Q: The target is a bacterial DUF5615 domain-containing protein: MRFKLDENLPPDASTLLINNGHDALTIWDQGLQGRPDSQIASVCQEERRTLITLDLDFADIRAYPPDRYAGIVVMRLSNQSRAHVLSTLQRLLPILNKERIENRLWIIDEATVRIHGEGEGGM

The starting binder is: MEFLKELSSKQYMELEDFITKNLSSNKFSKKEKEKKSQKFLEKKGISKKLAKEVAKEMFEGMIKLN

Co-folded model of the target and the binder:
């Protein structure tokens, strides 16, 4: 799968995804740090990359309708330490193989993945 | 996301914050999370019918993270 990682994720997060057979770029790799959220979302859309972010603003379905994006993953963790983020992302890897992420919003905490969008219980 | 779209951005984000602060652990069942979320929305002035449907949609696609 193809991902773009927000600037606030640990650098090792892209390495973890690459080592598990994914194509991952960071905002830093493309010199996009400090850009408005709307511009980051547009780049993800153009490149057909799923955004992984710690920024809750991307969970706003009115601002970022999931059906217009390859996928949006918002990690809402109790703490944002490097080890905690990487541990949670590693536990997410099996779900990435089982569940469709395209045109959906995934909201992740330490215990659950909540999936919003077309095809999951919706009509 | 039919009923989630009935909320304003402010209402939706307040619900997300409530869920993160109070319901992010495995100690609550899906049904318990739905009931607590419905009650939260009702306290914010959302109708009982809409609050019930939004709460149901909020957790409809929930998967356990092992």
């Amino acid at each position: 799968m193809r991902f773009k990682l927000d600037e606030n994720l640990p650098p090792d997060a892209s390495t973890l995804l690459i080592n598990n057979g994914h194509d991952a770029l960071t905002i830093w790799d493309q010199g996009l740090q400090g850009r408005p959220d709307s511009q980051i979302a547009s780049v993800c859309q153009e490149e057909r990359r799923t955004l992984i972010t710690l920024d809750l603003d991307f969970a706003d379905i009115r601002a970022y309708p999931p059906d217009r994006y390859a996928g949006i993953v918002v990690m809402r963790l109790s703490n944002q330490s490097r080890a905690h983020v990487l541990s949670t992302l590693q536990r997410l890897l099996p779900i990435l193989n089982k569940e469709r992420i395209e045109n959906r919003l995934w909201i992740i905490d330490e215990a659950t993945v909540r999936i919003h969008g077309e095809g999951e219980g919706g009509m | 996301m039919e009923f989630l779209k009935e909320l304003s951005s402010k209402q939706y984000m307040e619900l997300e914050d409530f869920i993160t602060k109070n319901l992010s652990s495995n100690k609550f069942s899906k049904k318990e999370k739905e009931k607590k979320s419905q009650k939260f929305l009702e306290k914010k002035g959302i109708s009982k019918k809409l609050a019930k449907e939004v709460a149901k949609e909020m957790f409809e696609g929930m998967i356990k993270l092992n």

A: Every structure and binding effect here is a computed prediction, not a measurement.

Q: The first round swaps binder S to L at position 25, E to G at 60, I to E at 63 and L to I at 65. Better, worse or a tie?

A: Worse, as predicted. Binder E63 keeps the backbone bond to target V113 and pairs with K98, but leaves I95 and I115 and sits near the like-charged E99. That may be the cost, though no swap is isolated.

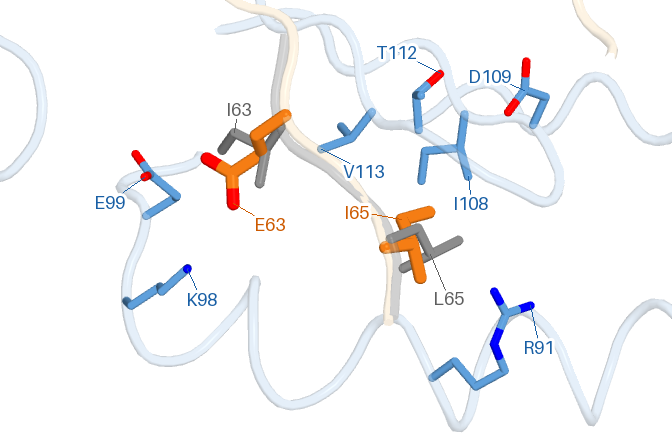
Swaps at 63 and 65 near target R91, K98 and E99, with old side chains gray, new ones orange and target residues blue. Only one of the repeated predictions is pictured each time, with dashes for its possible hydrogen bonds; the description keeps to bonds found in a majority of the models.

Q: How do L to F at position 4, K to R at 5 and 33, and S to D at 25 change binding?

A: They leave predicted binding about as is. Binder F4 and R5 both add packing against target I61, while binder M1 and M13 lose some of theirs, so gains and losses may cancel.

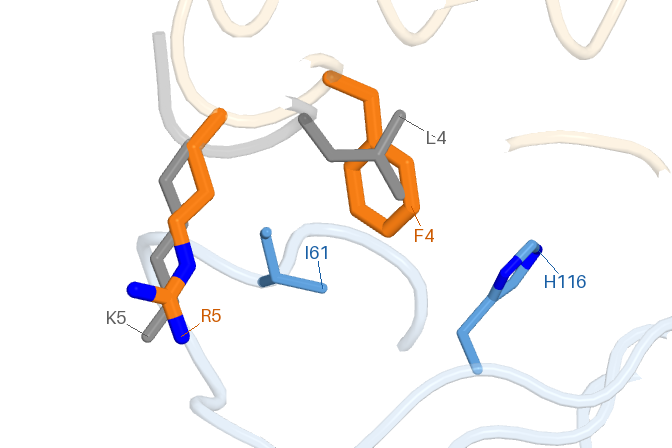
Swaps at 4 and 5 beside target I61 and H116.

Q: Is the binder improved by I to Y at position 63?

A: It appears not; predicted binding worsens. On the binder's strand, tyrosine hydrogen-bonds to target E99 but gives up I95, suggesting that the nonpolar contact is worth more.

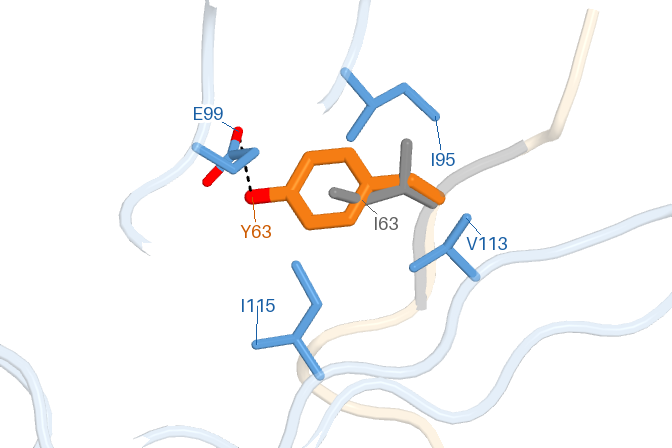
I to Y at 63 among target I95, E99 and I115.

Q: What does M to F at position 13 do to the strength of the complex?

A: It strengthens the modelled complex, which becomes the baseline. From the binder's second helix, phenylalanine keeps methionine's contacts with target L56 and D60 and adds D57. The broad, rigid ring probably covers this patch better than a flexible chain.

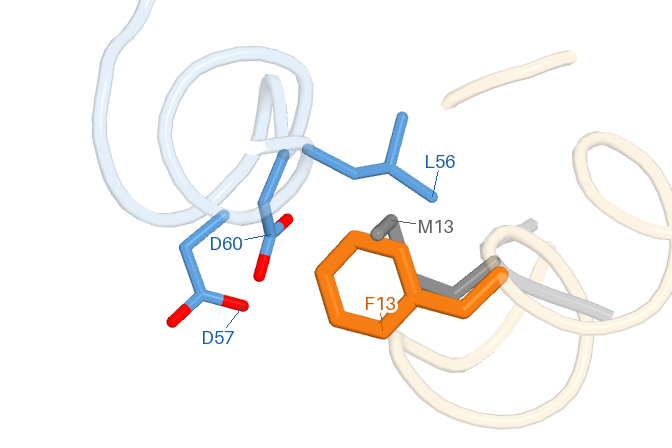
M to F at 13 beside target L56, D57 and D60.

Q: With L to F at position 4, K to R at 5 and K to H at 33, is binding tighter or looser than the baseline's?

A: Far looser, by prediction. Binder F4 gains target I61, but binder L7, S9 and Y12 lose hydrogen bonds to target R62, D60 and A59. The first two swaps appear in the earlier tie, so H33 or the different background may matter.

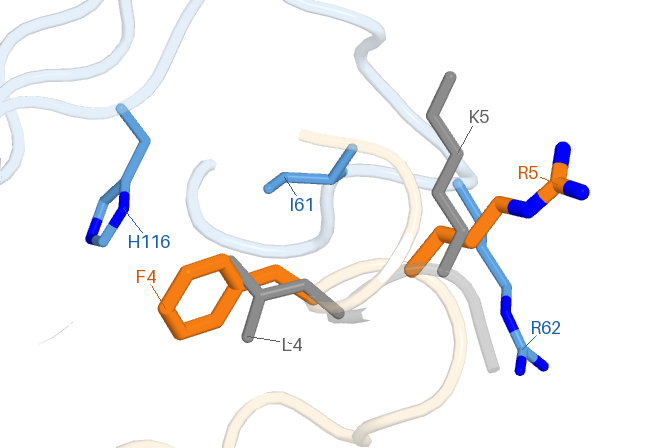
Swaps at 4 and 5 near target I61, R62 and H116.

Q: How would you tag T to Q at position 20: better, worse or tie?

A: A predicted tie, so the baseline stays. The longer glutamine reaches from the second helix to target R76 and hydrogen-bonds to the backbone of L77. Such a bond may merely replace one with water.

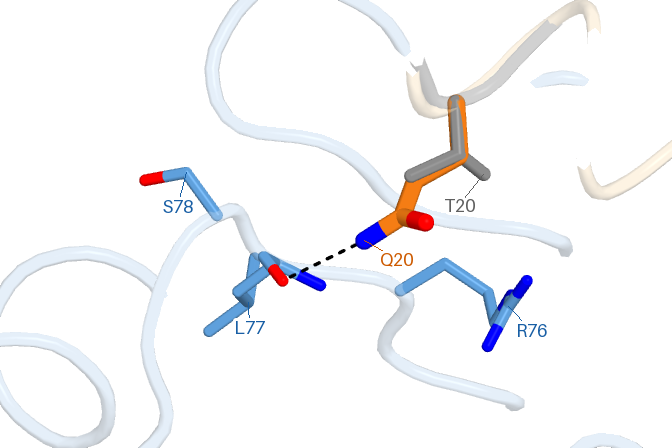
T to Q at 20 beside target R76, L77 and S78.

Q: How does binding respond to F to E at position 13, I to Y at 19, S to I at 25 and I to R at 63?

A: Predicted binding erodes. Binder E13 only grazes target L56, and binder R63 trades target I95 for a salt bridge with E99. Lost packing seems to outweigh the polar gains, including binder Y19's hydrogen bond to target D109.

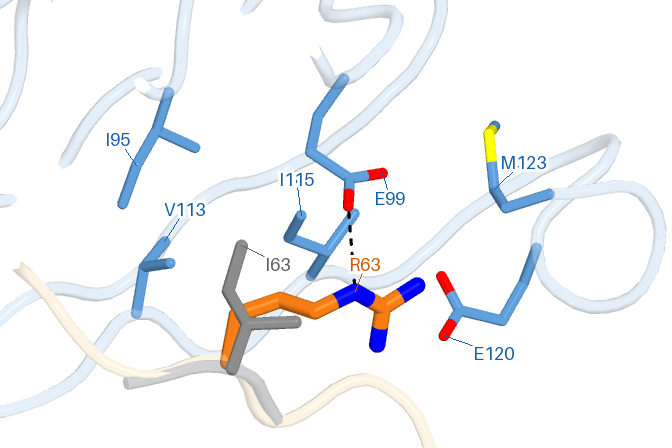
I to R at 63 near target I95, E99 and V113.

Q: Do M to I at position 1, E to W at 16 and I to N at 63 improve the binder?

A: Apparently not; it is predicted to be far worse, with no reliable placement on the target. Tryptophan cannot keep binder E16's salt bridge to target R114, and asparagine makes a nonpolar position polar, but the cause remains uncertain.

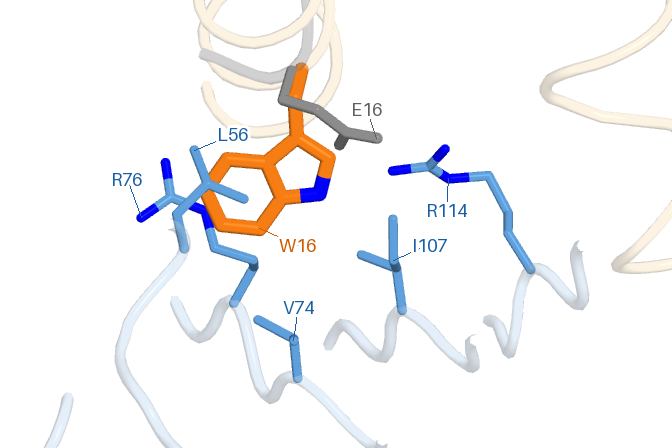
E to W at 16, overlaid on the earlier pose, near target L56, R76 and R114.

Q: What happens to the complex with F to M at position 13, D to I at 17, K to L at 33 and L to A at 65?

A: It weakens greatly in the model. Binder I17 forfeits the salt bridge to target R76, and binder M13 loses target D57. In the binder's tail, A65 keeps its backbone bond to target A111 but no longer reaches R91 or L92. Each loss could contribute.

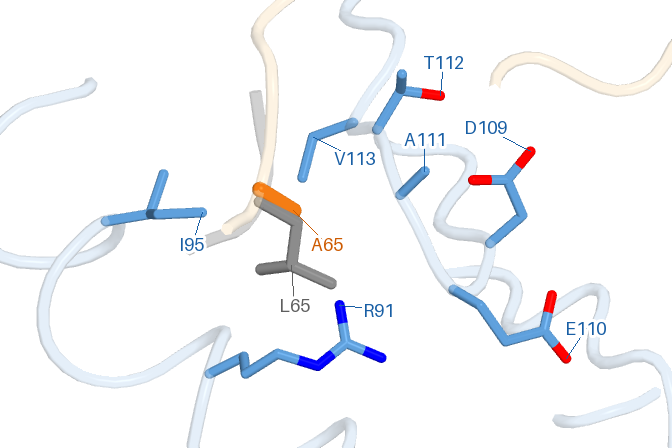
L to A at 65 near target R91, A111 and T112.

Q: Is binding tighter or looser with E to K at position 6, F to D at 13 and M to K at 62?

A: Much looser is the prediction, and no trustworthy arrangement emerges. Charges replace binder F13 and M62, the strand residue lying against target T112 and R114. Lysine might repel that arginine, though this is inference.

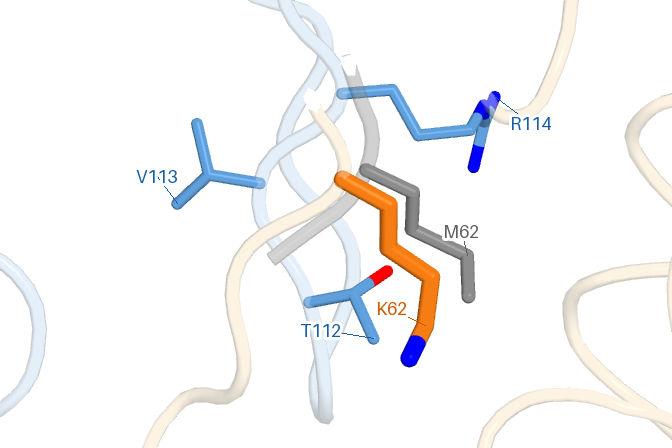
M to K at 62 beside target T112, V113 and R114.

Q: Is I to L at position 63 better, worse or a tie?

A: Worse, as computed. Leucine keeps the backbone bond to target V113 but stops packing against it and I95, and binder L7, S9 and Y12 lose hydrogen bonds. The two side chains match in size, so isoleucine's branching next to the backbone, which suits strands, probably matters.

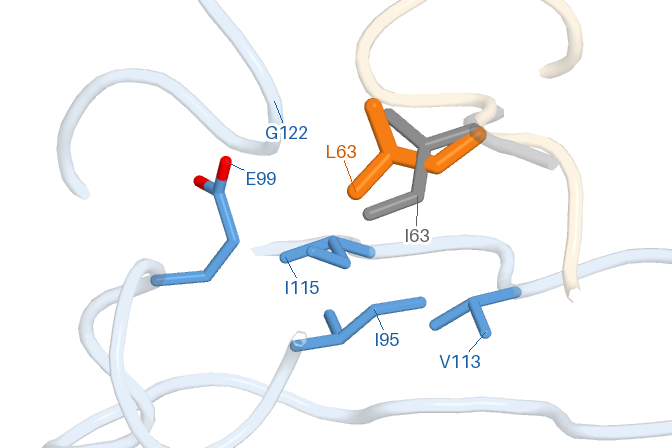
I to L at 63 among target I95, E99 and V113.

Q: How do K to L at position 5, S to K at 9, N to H at 26 and M to A at 58 affect binding?

A: They boost predicted binding, and all enter the baseline. Binder K9 turns a hydrogen bond with target D60 into a salt bridge. Binder H26 settles against target A111, binder A58 bonds through its backbone to target R114, and binder L5 keeps lysine's contacts. The credit cannot be divided.

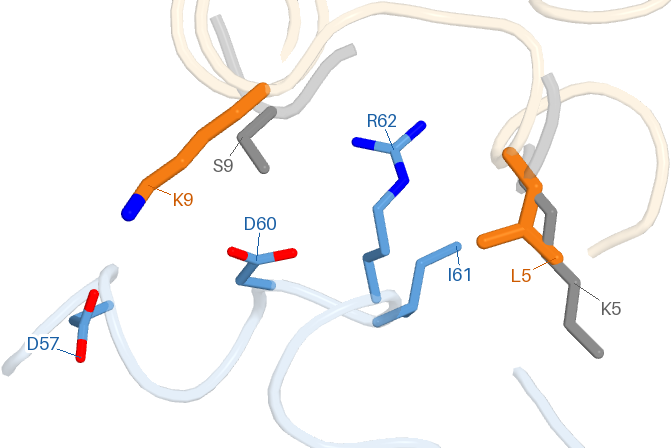
Swaps at 5 and 9 near target D60, I61 and R62.

Q: Is the binder improved by F to D at position 13, H to Y at 26, A to Y at 58 and G to R at 61?

A: It appears not; modelled binding worsens sharply. Binder D13 abandons target L56 and D60, plausibly repelled by the nearby acids. Binder R61 pairs with target E99 but approaches the positive R104, and the tyrosines' new contacts fail to compensate.

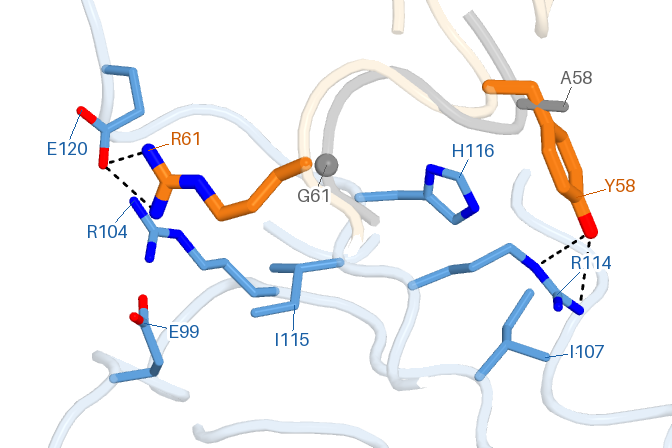
Swaps at 58 and 61 near target E99, R104, R114 and H116.

Q: What do L to D at position 7, K to E at 9 and I to Y at 63 do to the complex?

A: They are predicted to weaken it severely, leaving its geometry uncertain. Binder E9 reverses the charge that complements target D60, and Y63 is already unfavorable alone, so both are suspects.

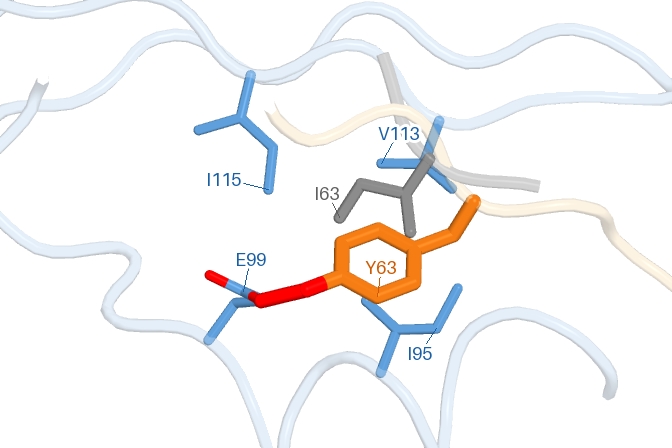
I to Y at 63 beside target I95, E99 and V113.

Q: Against the baseline, do T to Q at position 20, K to R at 33 and E to D at 57 make binding tighter or looser?

A: Tighter, by prediction, and this becomes the baseline. The contacts hardly explain it: binder Q20 rests on target R76 as threonine does, binder R33 and D57 only skim the target, and binder L65 adds target V113. Q20 alone ties on an earlier baseline.

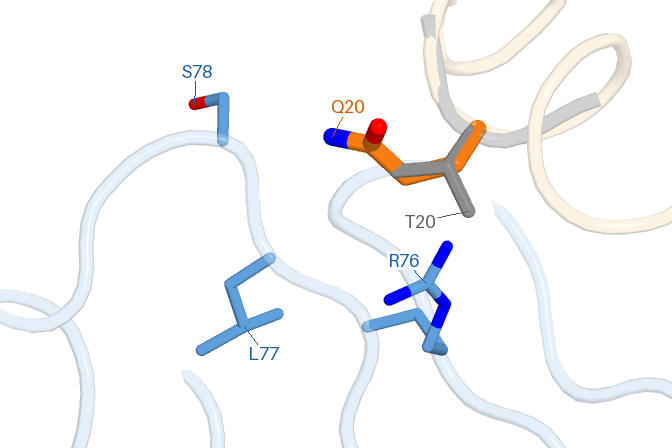
T to Q at 20 near target R76, L77 and S78.

Q: Better, worse or tie for E to L at position 16, R to K at 33 and G to N at 61?

A: Far worse in the model. Binder L16 still touches target R114 but cannot form the salt bridge. Binder N61 loses the backbone bond to target I115, perhaps because this loop needs glycine's flexibility.

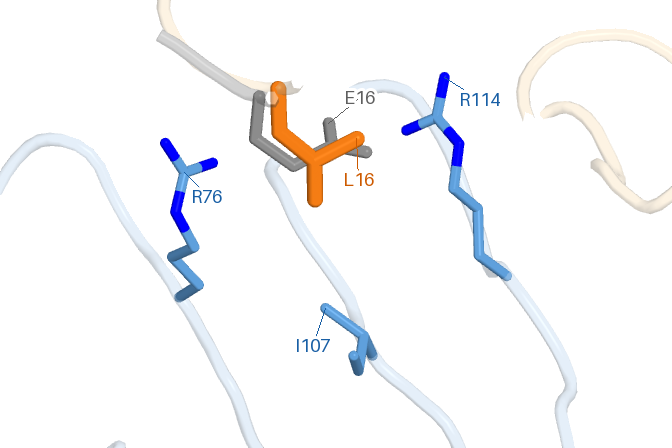
E to L at 16, with the old binder overlaid on the new pose, near target R76, I107 and R114.

Q: How do S to Y at position 8, S to T at 24, D to H at 57 and I to V at 63 change binding?

A: They erode predicted binding heavily. The shorter binder V63 misses target I95. Binder H57 hydrogen-bonds to target H116, but binder L4 loses that same residue and binder M1 loses target P66 and G117, possibly through crowding.

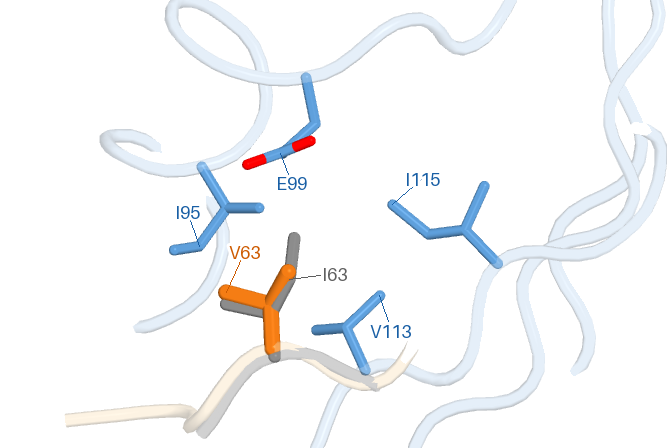
I to V at 63 among target I95, E99 and V113.

Q: Which design comes out best overall?

A: The baseline from round fifteen, predicted to bind far better than the start. It carries L5, K9, F13, Q20, H26, R33, D57 and A58: MEFLLELSKKQYFELEDFIQKNLSSHKFSKKEREKKSQKFLEKKGISKKLAKEVAKDAFEGMIKLN

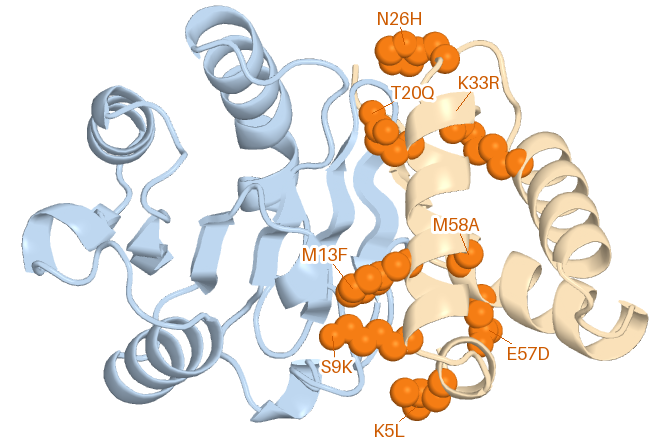
The final complex, with the target pale blue, the binder pale orange and changed side chains as orange spheres.

Q: What does this target want from a binder?

A: The predictions favor a helix and a short strand working together. On the helix, they favor aromatic F13 against target L56 and D60, the only gain traced to a single swap, and acidic E16 and D17 opposite target R114 and R76. Lysine at binder position 9 may help, though its salt bridge is absent from the final model.

Around the strand, they favor binder G61, I63 and L65 bonding backbone to backbone with target I115, V113 and A111, with sizeable nonpolar side chains at 62 and 65. Isoleucine is preferred at 63, near target I95: every variant replacing it fares worse, even with leucine alone.

They disfavor acids at binder positions 9 and 13, nonpolar replacements at 16 and 17, and a side chain at 61, although those warnings all come from rounds with several swaps.